Designing a minibinder against a molybdenum cofactor guanylyltransferase

The target is a probable molybdenum cofactor guanylyltransferase from Desulfobacterales. Its site is built mostly from loops, mixing charged and hydrophobic side chains with exposed backbone.

Target sequence: MHNIKSGIAKDTVCKNDRPNITDGDLCSVKCSAVIIAGGLNSRMGGKNKAFLKIGNKTIIERLLDTLYSIFDDIVLVTRKPELYEHYSVRIVTDIFDDRSSLTGIHSGLYHAENPFAFVAPCDAPFLQKAFIKMIIESISPENDVIIPHHDGYYEPLCAAYSKRCLPKIEAQLNSKNYRIFDFFDTVNVKEIGSEAIRSVDPDMLSFFNVNTPDTLARSIKVLEEKGYC

Starting binder, 79 residues: EELYVIENLPGGDYYLTEEELKQFLRLFREWLKEEGYDDIPDEELDPAEAMQYFVNRILRQVSPEERAELIRRFGVRPQ

Predicted complex (target, then binder):
Amino acid sequence: MHNIKSGIAKDTVCKNDRPNITDGDLCSVKCSAVIIAGGLNSRMGGKNKAFLKIGNKTIIERLLDTLYSIFDDIVLVTRKPELYEHYSVRIVTDIFDDRSSLTGIHSGLYHAENPFAFVAPCDAPFLQKAFIKMIIESISPENDVIIPHHDGYYEPLCAAYSKRCLPKIEAQLNSKNYRIFDFFDTVNVKEIGSEAIRSVDPDMLSFFNVNTPDTLARSIKVLEEKGYC
Amino acid sequence: EELYVIENLPGGDYYLTEEELKQFLRLFREWLKEEGYDDIPDEELDPAEAMQYFVNRILRQVSPEERAELIRRFGVRPQ
């Protein structure tokens, strides 16, 4: 198990005995973040969902605040970069012309600076830091995809992908196959189940999406109940 | 005869003929308008993206009862 360790900053204690007890962390795999900001994932009611306010912040502001607390490299994938020019984030466009979420995952993963990337959607205002850290800590050199699977659903837009997936994804896109899960049979997939997810995100807030007026109204209730600002 | 697949559902994959896919897209556009979404140009509403969005972003957020109703309304067949 070669995970990013939150305890790396642990005590270089005073005295001691051995100066470098905790180094040698070759098993730490670096991970970028990728925001998929396009197509139906970005639209609601004539407005781009990323710019809807939930409390005092837009969805994209909430997402960026969370991601910048964890990641040094963040890529935002969009077909309309002009909409995001005001944010301090690296913006890229799709490499393939095909319109699919797989195309966005491909471009983000291609442009990521690290061997893995955590992919996030632009309509998830309550993505939890503890959940993201759990996914990152589950990365190992042997696995190519780390993906939540809960209540019969996979979460491909809340999952980590290795750059080793790129040739498989490209083969699918070249053959006009946009099914996200088809290449999973050709790579090593690690599933994160409901029990592990609930241990760090009991209410499954990381998977709450704002995509209708009803879910927008519910997001305001979440803010109030959790005391988020 | 080509079949289109809607995947990632608790009950398994759903298969559509080309005619069923056309009906799905028409009904999905009507649903988007009812829910207050933009009028999305045809070239921006790709079938695969629409299906992935329907499953991954809509169906998983609704009650089991509402999910069954949406599946019936859209004419999707179980495997």
């Amino acid at each position: 198990m070669h995970n990013i360790k939150s305890g790396i900053a642990k005590d270089t204690v005073c005295k001691n005995d051995r100066p470098n007890i905790t180094d040698g962390d070759l098993c730490s795999v670096k991970c970028s973040a990728v925001i998929i900001a396009g197509g139906l994932n970005s639209r609601m009611g004539g407005k781009n969902k990323a710019f809807l306010k939930i409390g005092n912040k837009t969805i994209i502001e909430r997402l960026l605040d969370t991601l910048y607390s964890i990641f040094d490299d963040i890529v935002l994938v969009t077909r309309k970069p002009e909409l995001y020019e005001h944010y301090s984030v690296r913006i890229v466009t799709d490499i393939f012309d095909d319109r699919s979420s797989l195309t966005g995952i491909h471009s983000g993963l291609y442009h990521a600076e690290n061997p893995f990337a955590f992919v996030a959607p632009c309509d998830a205002p309550f993505l939890q830091k503890a959940f993201i850290k759990m996914i990152i800590e589950s990365i190992s050199p042997e696995n190519d995809v780390i993906i939540p699977h809960h209540d019969g659903y996979y979460e491909p837009l809340c999952a980590a992908y290795s750059k080793r997936c790129l040739p498989k994804i490209e083969a699918q896109l070249n053959s006009k196959n946009y099914r996200i899960f088809d290449f999973f049979d050709t790579v090593n997939v690690k599933e994160i189940g409901s029990e592990a997810i609930r241990s760090v995100d009991p209410d499954m807030l990381s998977f709450f999406n704002v995509n209708t007026p009803d879910t927008l109204a519910r997001s305001i209730k979440v803010l109030e109940e959790k005391g988020y600002c | 005869e080509e079949l289109y697949v809607i995947e990632n559902l608790p009950g398994g994959d759903y298969y559509l003929t080309e005619e069923e896919l056309k009906q799905f897209l028409r009904l999905f556009r009507e649903w988007l308008k009812e829910e207050g979404y933009d009028d999305i140009p045809d070239e921006e509403l790709d079938p695969a993206e629409a299906m992935q969005y329907f499953v991954n972003r809509i169906l998983r957020q609704v009650s089991p009862e509402e999910r069954a109703e949406l599946i019936r309304r859209f004419g999707v067949r179980p495997q």

Every effect on binding here is judged from a computed structure, and nothing is measured. Each round mutates the running best binder and is compared with it.

Round 1 tries E49N/Y53A, and the predicted effect is strongly negative. In the starting binder's second helix, E49 hydrogen bonds to the backbone of target L40, while Y53 rests against target L40 and N41 and hydrogen bonds to target K49. The variant cannot be placed reliably. Shorter side chains may fail to reach these partners, but neither mutation is isolated.

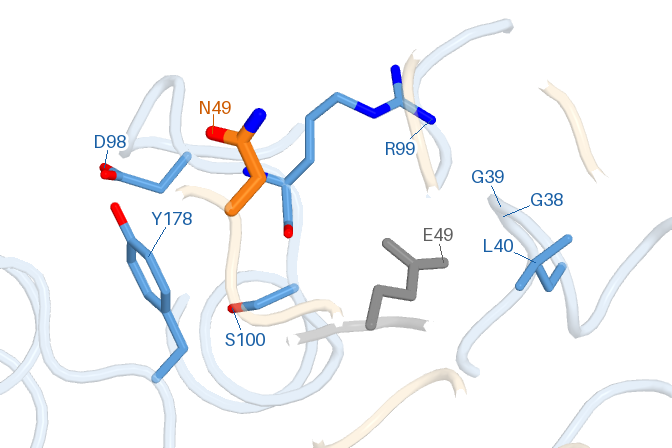
E49N overlaid on the earlier pose, with the old side chain gray, the new one orange, and target residues including L40 and R99 blue. The close-ups each come from a single predicted structure, whose polar contacts are dashed; the text goes by what most predictions agree on, which may be fewer bonds.

In round 2, E35N ranks far better and becomes the running best. In the first helix, E35 only grazes target T212 and P213, whereas N35 settles against T212. A shorter, neutral amide plausibly fits this spot more easily. Other contacts shift too, with binder V55 now meeting target Y153.

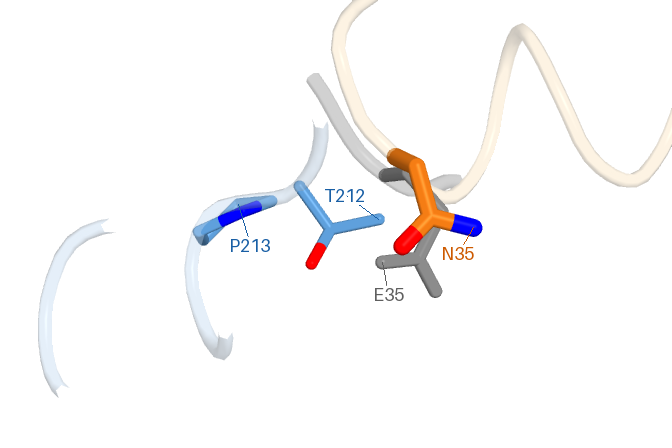
E35N beside target T212 and P213.

With V55I/R60K in round 3, the modelled interface deteriorates sharply. I55 largely loses valine's contact with target Y153. K60 keeps the salt bridge to target E155 but lacks arginine's hydrogen bonds to target N209 and the F207 backbone. Lysine probably cannot replace the branched guanidinium group, though either mutation may contribute.

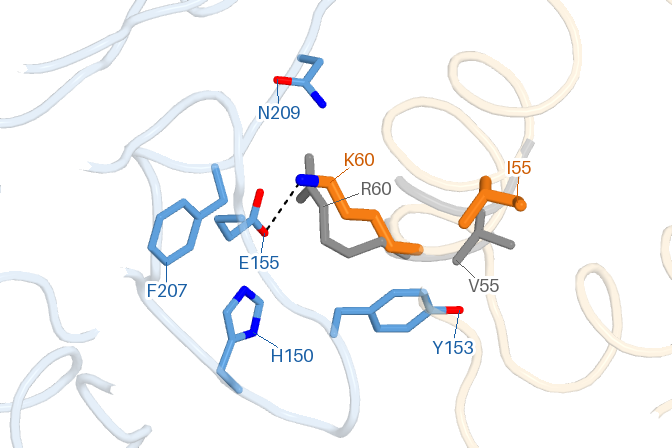
V55I/R60K with target Y153, E155, F207 and N209.

Round 4, R57I, is predicted to bind more weakly. R57, in the second helix, lies against target P121 and N209 and forms a salt bridge with target D123. Isoleucine retains only the packing against N209, suggesting that both reach and positive charge matter.

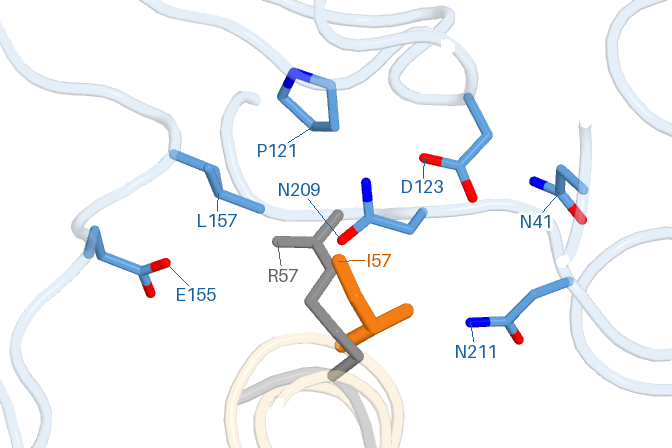
R57I near target P121, D123 and N209.

Round 5 introduces E49S/Q52D, and the modelled interaction gets weaker. In the running best, E49 hydrogen bonds to target S101, and Q52 to the backbone of target Y178 and I180. Both replacements merely brush the target, so lost reach is a likely explanation.

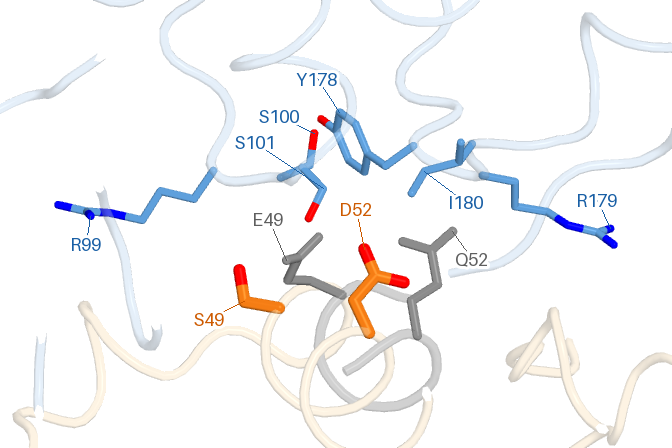
E49S/Q52D with target S100, S101, Y178 and I180.

For V5P/E44D in round 6, the predicted effect is positive, and both are carried forward. In the first strand, proline leans on target R179 just as valine does. The shorter acid at binder loop position 44 switches its salt bridge from target R43 to R99. That pairing or proline's rigidity might explain the gain.

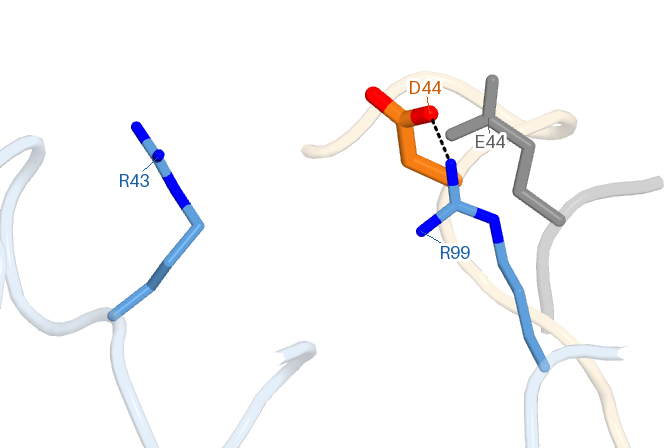
E44D with target R43 and R99.

Round 7, N8D/Q52D, ranks far worse. Binder N8 touches target Y153, Y154 and F181 and hydrogen bonds to the Y154 backbone, while D8 holds no lasting contact. D52 trades glutamine's bond to the backbone of target Y178 for bonds to target S101, and the binder shifts position.

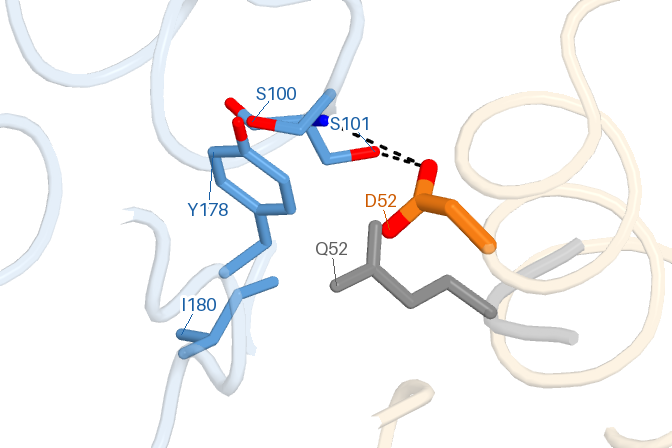
Q52D near target S101, Y178 and I180.

Round 8 makes N8D alone, and the modelled interaction gets much weaker. The asparagine's contacts give way to a complex with no dependable arrangement, so this loop mutation is damaging by itself. Aspartate is similar in size but charged, and its side chain cannot donate a hydrogen bond, which the backbone of target Y154 probably requires.

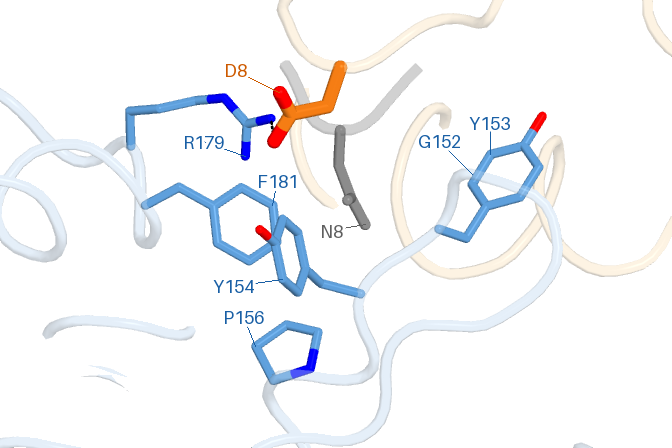
N8D with target Y153, Y154 and F181.

In round 9, E7K/Q52A is predicted to bind far more weakly. Binder E7 forms a salt bridge with target R179, which lysine would be expected to repel, and alanine cannot make Q52's bond to target Y178. These remain inferences, since the variant's placement is uncertain.

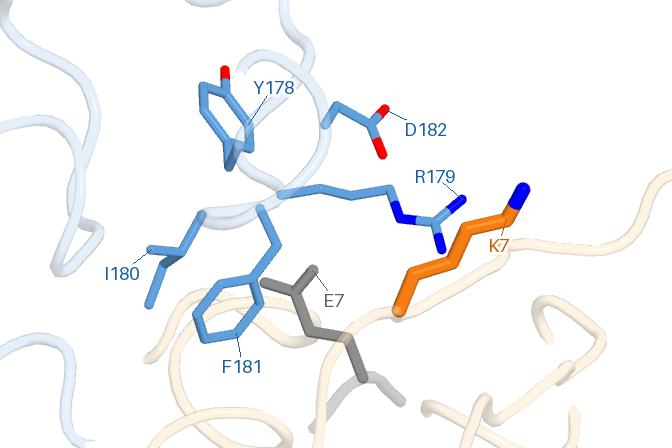
E7K overlaid on the earlier pose, near target R179, F181 and D182.

Round 10 brings E49Y/A68E, and the modelled interface improves. Both join the running best. By this stage E49 only skims target R99, whereas Y49 lies against target G39, L40 and S100 and hydrogen bonds to the L40 backbone. Binder position 68, in the third helix, has no stable target contact before or after. The ring's broader packing is the likelier cause, although it is not tested alone.

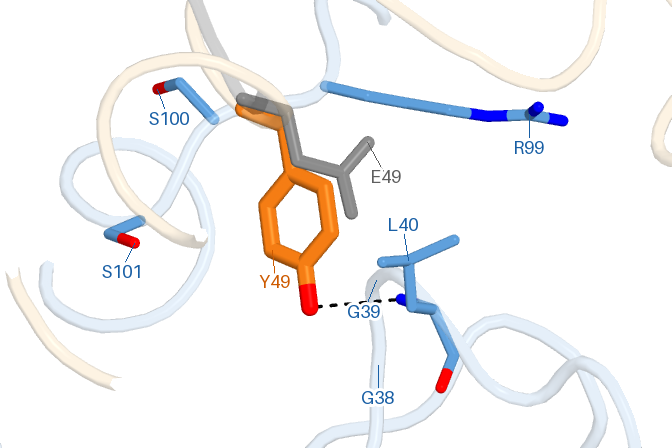
E49Y beside target G39, L40 and S100.

For F28L in round 11, the predicted effect is strongly negative. F28, in the first helix, presses against target L40, and with leucine no reliable binding mode emerges. Hydrophobicity alone seems insufficient, as the ring's size and shape may support both this contact and the binder's fold.

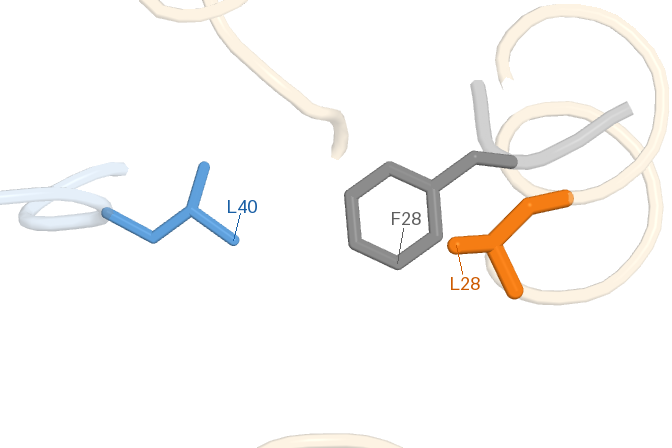
F28L overlaid on the earlier pose, beside target L40.

Round 12, P5L/Q52R, ranks much worse. Beforehand, P5 touches target R179, and Q52 hydrogen bonds to target S101 and Y178. The variant's contacts are uncertain. A bulky cation near target R179 could be unfavorable, but its effect cannot be separated from the loss of proline.

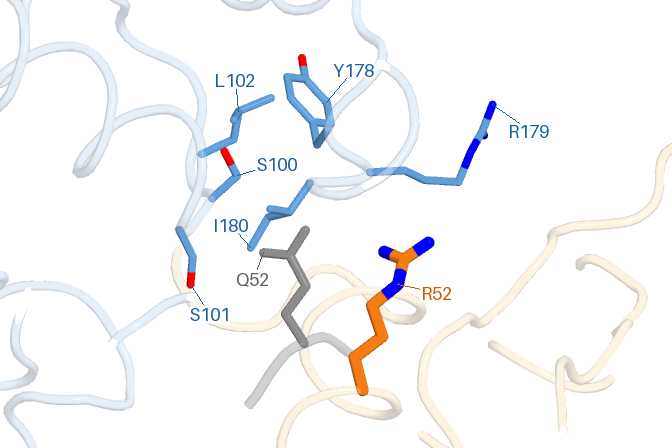
Q52R with target S101, Y178, R179 and I180.

With Y37N/E43R in round 13, the modelled interface deteriorates severely. Binder loop residue Y37 nestles against target S42, M44 and N211 and bonds to the N211 backbone, while E43 hardly reaches target R99. The variant has no trustworthy placement. Losing the ring may be costly, as may adding positive charge near a target arginine.

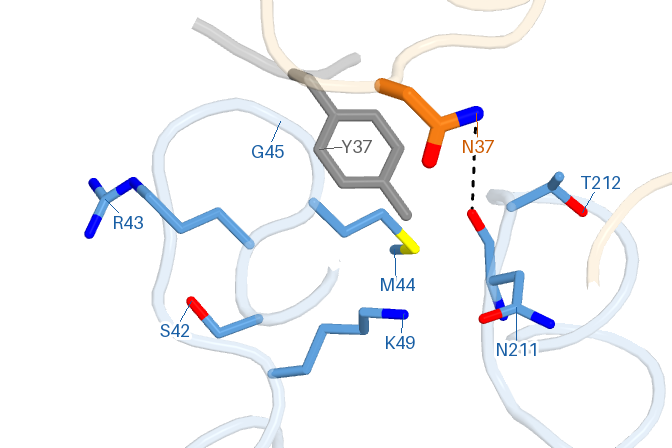
Y37N near target S42, M44 and N211.

Round 14 tests D13F/L59F, which is predicted to bind much more weakly. F13 gives up aspartate's salt bridge to target R179, and binder E7 and Y15 also lose their polar links to that arginine. Binder position 59 only grazes target Y153 with either side chain. This pattern suggests that the network around R179 matters.

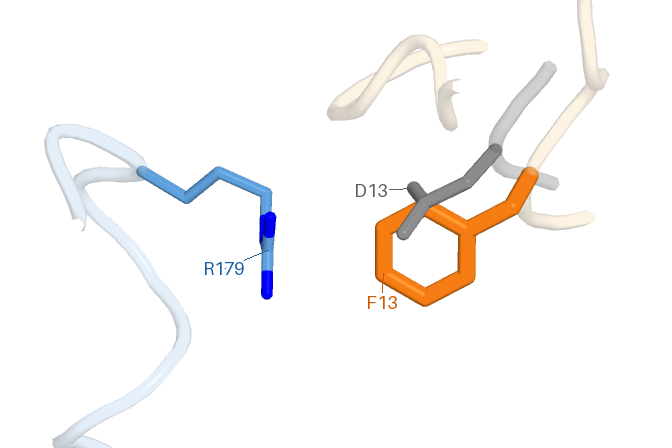
D13F with target R179.

In round 15, P10F/F28A makes the modelled interaction far weaker. Binder P10 sits against target G152 and Y153, and F28 against target L40, but the variant cannot be positioned with confidence. Removing the F28 ring echoes round 11, and replacing proline may also loosen its loop.

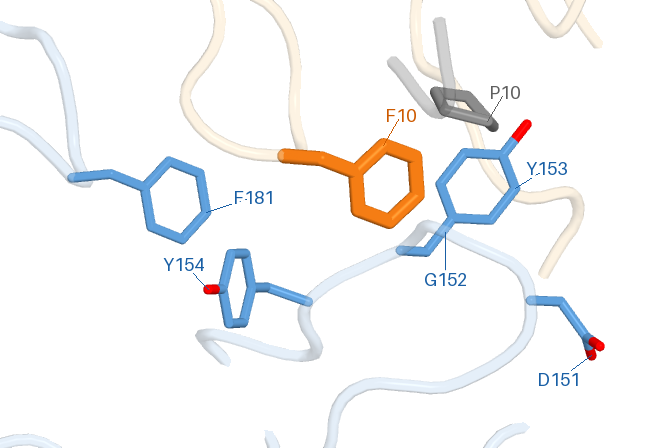
P10F overlaid on the earlier pose, near target G152 and Y153.

Round 16, L9I/Y49G, ranks far worse. I9 loses leucine's marginal contact with target G152, and G49 loses all of tyrosine's contacts with target G39, L40 and S100. Polar links to target R179 disappear too. Glycine probably leaves a gap and may destabilize the helix, though L9I could share the blame.

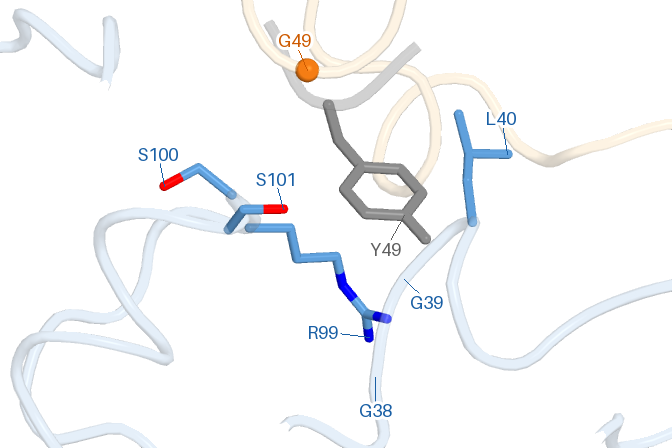
Y49G beside target G39, L40 and S100.

The overall best is the round 10 design, V5P/E35N/E44D/E49Y/A68E. It ranks far better than the start, and its interface is predicted with confidence.

Final sequence: EELYPIENLPGGDYYLTEEELKQFLRLFREWLKENGYDDIPDEDLDPAYAMQYFVNRILRQVSPEEREELIRRFGVRPQ

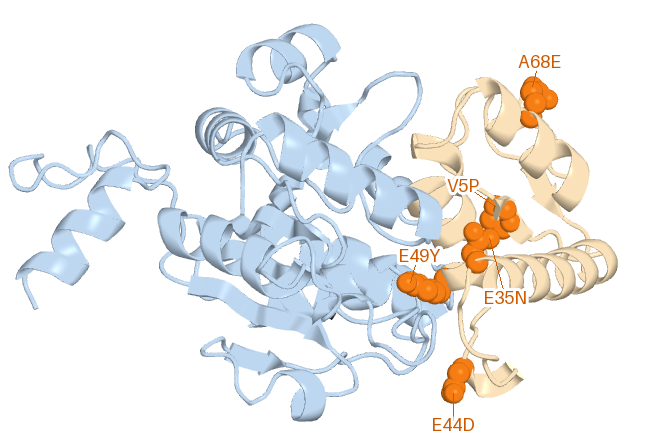
The final complex, with the target pale blue, the binder pale orange, and side chains that differ from the start as orange spheres.

The predictions favor a binder that gathers aromatic rings around target L40, through F28, Y49 and Y53, with Y37 nearby against target M44. They favor neutral amides at binder positions 8 and 35, facing target Y154 and T212, and probably glutamine at 52, which is only ever changed alongside another residue. Charges are best matched locally: binder E7 and D13 with target R179, D44 with target R99, and R57 and R60 with target D123 and E155.

Single mutations argue most clearly against an acid at binder position 8 or 35, leucine at 28 and isoleucine at 57. Paired mutations add more tentative warnings against small side chains at 37 and 49, lysine at 60, and removing the acids that face target R179.